A minibinder for an alphaproteobacterial Cu-Zn superoxide dismutase

Target sequence: MRNVLLALGTGTALLAAGLAPATAQVSETAAGNMISAEGGALGTITFEQTPNGVLIKTEITGLPEGVHGFHIHETGKCDAADGFKSAGGHYAGDMKHGFLVEGGPHPGDMPNVHVGSDGVLKVEVFNDRVSVKGDTNPLLDEDGSALMIHSGADDYESQPAGDAGSRIACAVIE

Starting binder, 80 residues: QSSGGGADFEEVLSAEKQRQSRKFYKQFHREFFDEAKKKGLKLSEEEQYRLAYEYMTRKFKEAGYSDEEAEAAFKYYWNQ

The site on this superoxide dismutase consists mostly of loops around a short helical stretch at K85 and S86. It offers acidic side chains (E74, D82, D143), basic ones (K77, K85, K96), exposed backbone from G89 to G93, and the ring of P160. The binder meets it with three helices and its C-terminal tail. All structures and binding effects described here come from computation, not experiment. Each design makes one edit to the parent sequence, the best so far, and is compared with it.

Design 1. K26E, in the binder's first helix, is predicted to diminish binding sharply. K26 lies against the target's E74 and D143 and forms a salt bridge with D143. With glutamate there, the model finds no reliable placement for the binder. The likely cause is that a negative charge now faces an acidic patch. The starting sequence remains the parent.

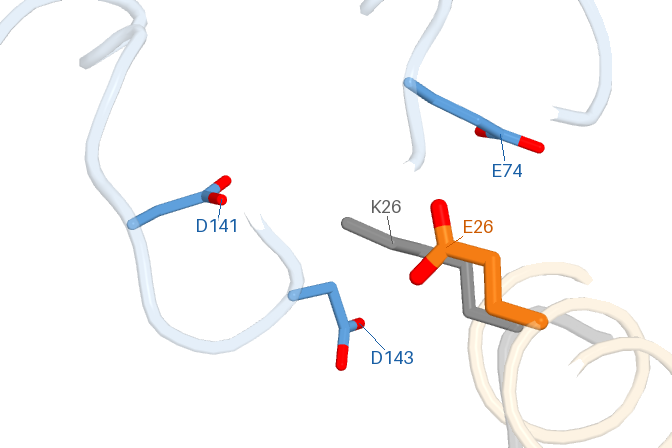
K26E laid onto the parent's pose near E74, D141 and D143, with the old side chain gray, the new one orange and target residues blue. These views use one predicted model apiece and draw its polar contacts as dashes; the discussion ignores those that don't recur across predictions.

Design 2. R30K, a turn further along that helix, ranks about level with the parent. Arginine forms a salt bridge with the target's D143, whereas lysine makes no lasting contact. This bridge appears dispensable, at least while the position stays positive. R30 is retained.

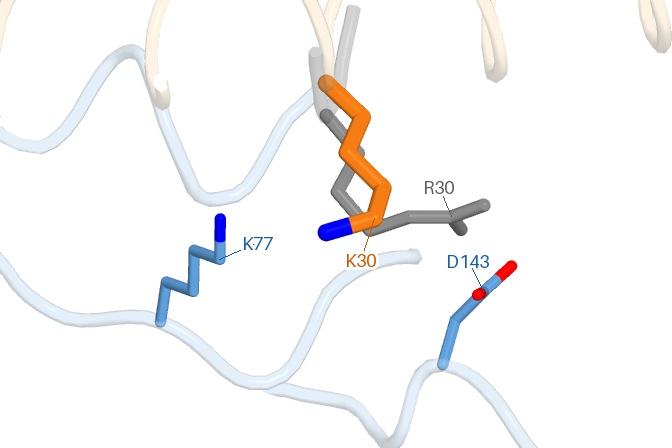
R30K with the target's K77 and D143.

Design 3. Y76L, in the third helix, scores far below the parent. The tyrosine only grazes the target's M95, yet the leucine variant has no dependable bound pose. So light a contact does not explain the loss, though the ring might support the binder's own fold. Y76 stays.

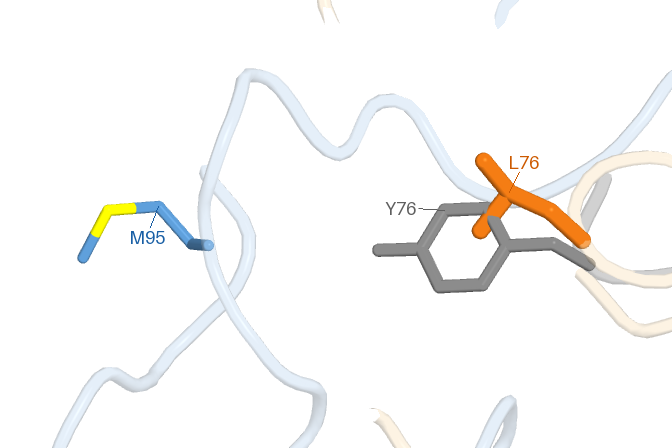
Y76L laid onto the parent's pose beside the target's M95.

Design 4. Q80L, at the binder's C-terminus, is predicted to boost binding. Glutamine rests against the target's G89 and P160, with a hydrogen bond between its backbone and that of H90. Leucine keeps these contacts, also nestles against H90 and A92, and adds a hydrogen bond from its backbone to H90. A nonpolar side chain plausibly fits these small residues and rings more snugly. This design becomes the parent sequence.

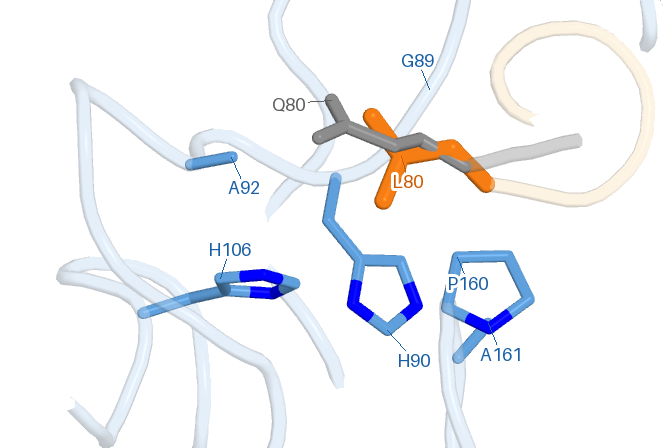
Q80L among the target's G89, H90, A92, H106 and P160.

Design 5. With Q48E, in the second helix, the binder is much less likely to bind, by the model. Q48 leans on the target's K85, so an acid might seem a natural partner, but the variant cannot be placed with confidence. The target's D82 is also close and may repel the new charge. The edit is dropped.

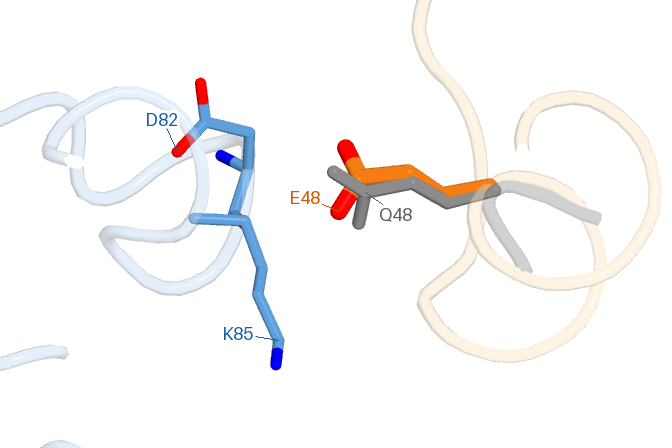
Q48E laid onto the parent's pose near the target's D82 and K85.

Design 6. H29N, in the first helix, ranks higher than the parent. Histidine hydrogen-bonds to the backbone of the target's K85 and touches S86 and G88. Asparagine keeps only the hydrogen bond. Since the ranking improves with less contact, a compact amide may supply that bond more comfortably than a ring. N29 joins L80 in the parent sequence.

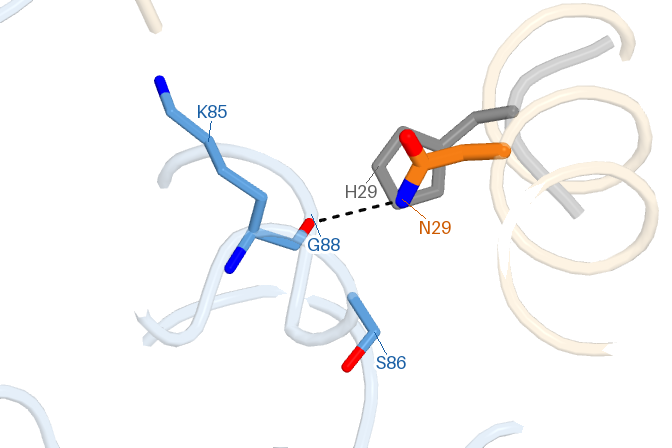
H29N beside the target's K85, S86 and G88.

Design 7. Y25N, also in the first helix, leaves predicted binding essentially unchanged. Both side chains merely brush the target's E74, which suggests that the ring contributes little to the interface. The binder's R22 gains a salt bridge with the target's D94, without evident benefit. Y25 is kept.

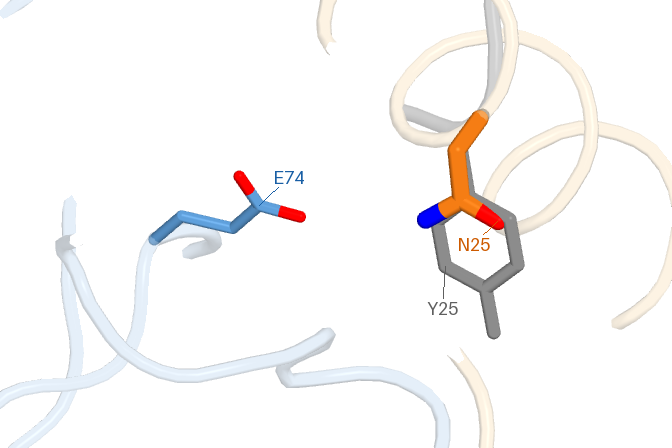
Y25N next to the target's E74.

Design 8. L80E scores above the parent. Like leucine, glutamate lies against the target's G89, H90 and P160 and bonds to H90 through its own backbone. Its side chain now accepts a hydrogen bond from the H90 backbone, replacing the link between the two backbones. Elsewhere, the binder's R22 bonds to the H90 backbone and touches A92, Q48 meets the target's D82, and N79 leaves P160. The gain may reflect both the carboxylate's bond and this wider settling. E80 is carried forward with N29.

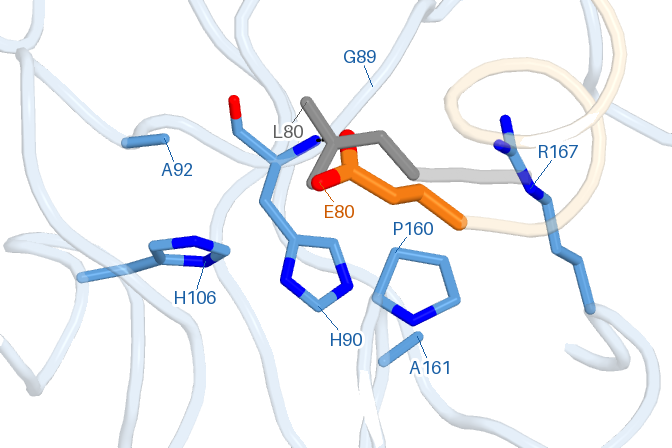
L80E among the target's G89, H90, H106, P160 and R167.

Design 9. E80N ranks far lower than the parent. Asparagine still touches the target's G89, H90 and P160, but the hydrogen bonds with H90 disappear. The binder's R22 also moves from the backbone of H90 to that of G93. The shorter, neutral amide seems unable to hold the tail in the same arrangement. E80 stays.

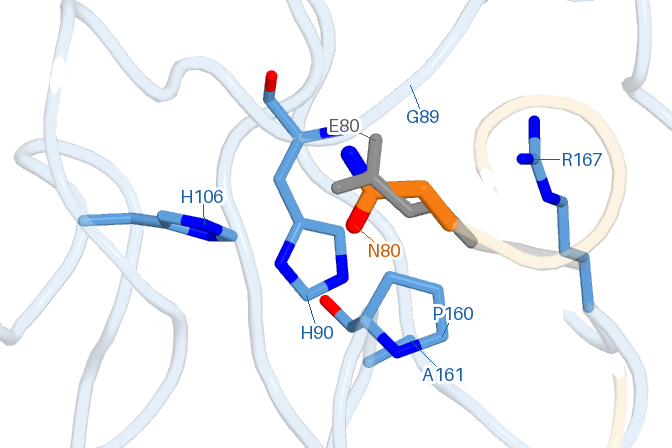
E80N with the target's G89, H90 and P160.

Design 10. E80S is predicted to diminish binding. Serine keeps the contact with the target's P160 but loses G89 and H90, and its backbone bonds to R167 instead. The binder's R22 again shifts from H90 to G93. Serine is probably too small to span this surface, although the contacts do not show why its penalty is milder than asparagine's. The parent stands.

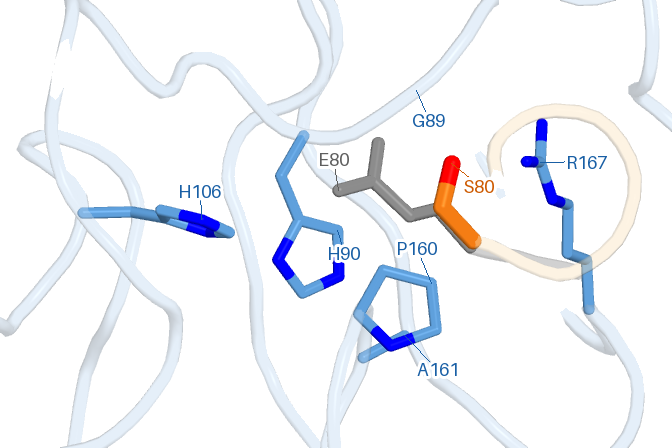
E80S with the target's H90, P160 and R167.

Design 11. N29D makes the binder far less likely to bind, by the model. Asparagine hydrogen-bonds to the backbone of the target's K85, while the aspartate variant yields no trustworthy pose. The two are nearly the same shape, but aspartate lacks a side-chain hydrogen-bond donor. Histidine and asparagine can both donate, so the position probably needs a donor for a backbone carbonyl. N29 remains.

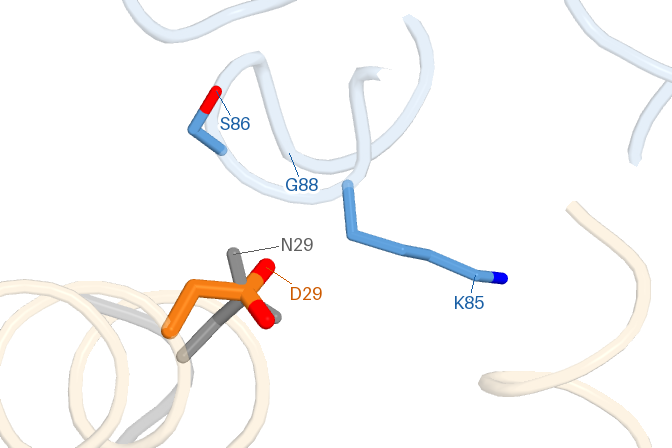
N29D laid onto the parent's pose near the target's K85, S86 and G88.

Design 12. E10Y, in a loop near the binder's N-terminus, scores about the same as the parent. Glutamate forms a salt bridge with the target's K96, whereas tyrosine lies against K96 and Q159. Surface contact may compensate for the lost charge pair, or neither may matter much. The edit is not adopted.

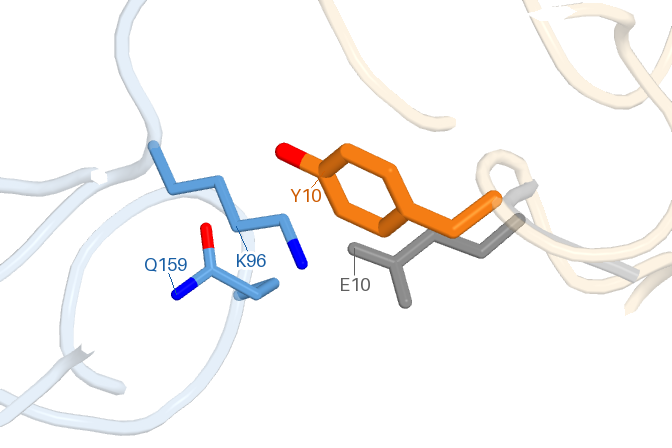
E10Y beside the target's K96 and Q159.

Design 13. K26Y ranks lower than the parent. Tyrosine preserves lysine's contacts with the target's E74 and D143, but a hydrogen bond to D143 replaces the salt bridge. Together with the steeper fall for glutamate, this suggests that the acidic patch prefers a positive partner, accepts a neutral one at a cost and rejects a negative one. K26 is retained.

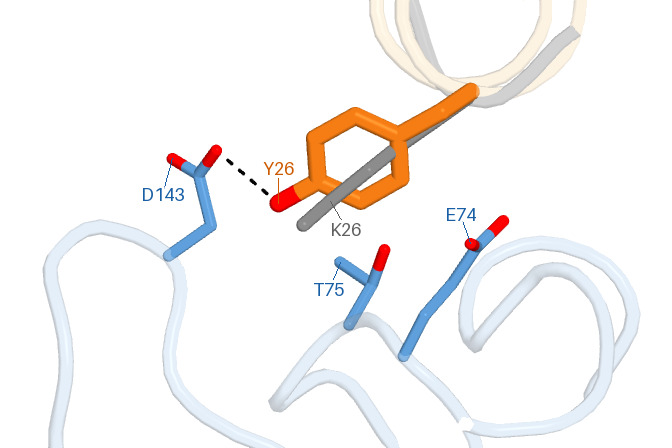
K26Y with the target's E74, T75 and D143.

Design 14. E80R is predicted to diminish binding greatly. Arginine forms a salt bridge with the target's E74, touches H90, A92, H106 and P160, and still bonds to H90 through its backbone. It gives up G89 and the side-chain bond to the H90 backbone. The binder's R22 leaves H90 and A92 for G93 and D94. A bulky positive group may be poorly suited to a spot near the target's R167, whatever new contacts it finds. The edit is discarded.

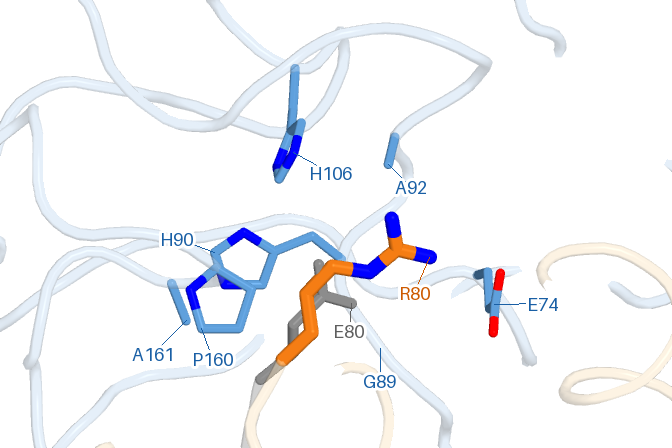
E80R among the target's E74, H90, A92, H106 and P160.

Design 15. E80M ranks on a par with the parent. Methionine loses the side-chain bond to the target's H90 backbone, but keeps its own backbone bond to H90 and covers G89, H90, A92, H106 and P160. The binder's Q48 loses contact with D82, and R22 moves to G93, so that shift alone is unlikely to explain the other losses at position 80. Broad nonpolar contact apparently substitutes for glutamate's polar bond. E80 is kept.

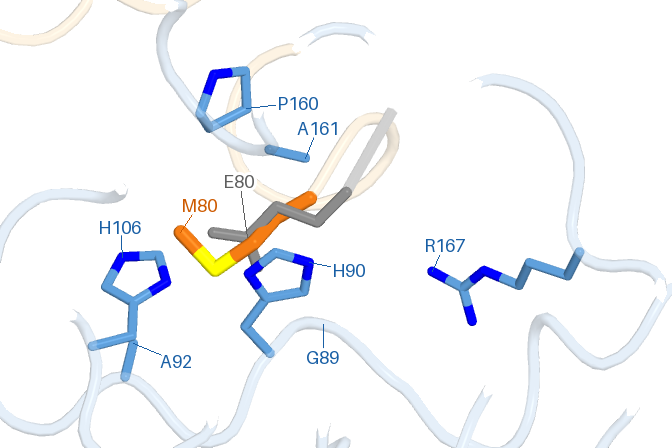
E80M among the target's G89, H90, A92, H106 and P160.

The best design overall is design 8, which carries H29N+Q80E. It ranks far higher than the starting binder, and its interface is predicted with confidence.

Final sequence: QSSGGGADFEEVLSAEKQRQSRKFYKQFNREFFDEAKKKGLKLSEEEQYRLAYEYMTRKFKEAGYSDEEAEAAFKYYWNE

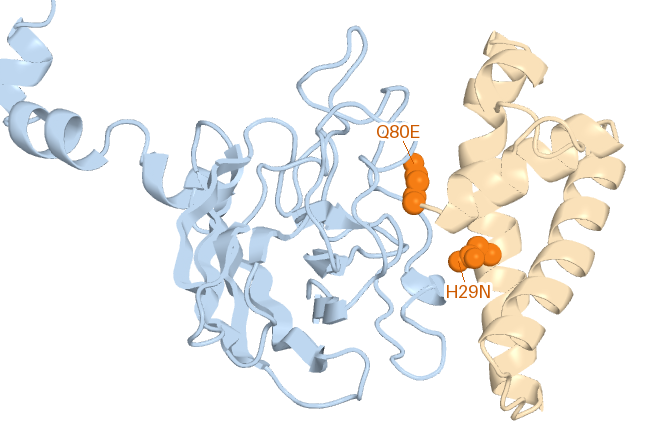
The final complex, with the target pale blue, the binder pale orange and the side chains changed by H29N+Q80E as orange spheres.

For this target, the predictions favor a positive side chain at binder position 26, facing E74 and D143, and a compact neutral donor at 29 for the K85 backbone. At 80 they favor glutamate, which bonds to the H90 backbone, or equally methionine, which covers the surface between G89 and P160. They also favor keeping Q48, which in the final model hydrogen-bonds to the backbone of the target's D82, and Y76, which there bonds to Q159 and rests on P160.

The binder's R22, F33, D34 and W78 complete the modelled interface, meeting the target's H90 and A92, the region around K85, and K77, but their preferences are untested. Positions 10, 25 and 30 each tolerate the one replacement tried. The predictions argue against acids at 26, 29 and 48, tyrosine at 26, leucine at 76, and short polar side chains or arginine at 80.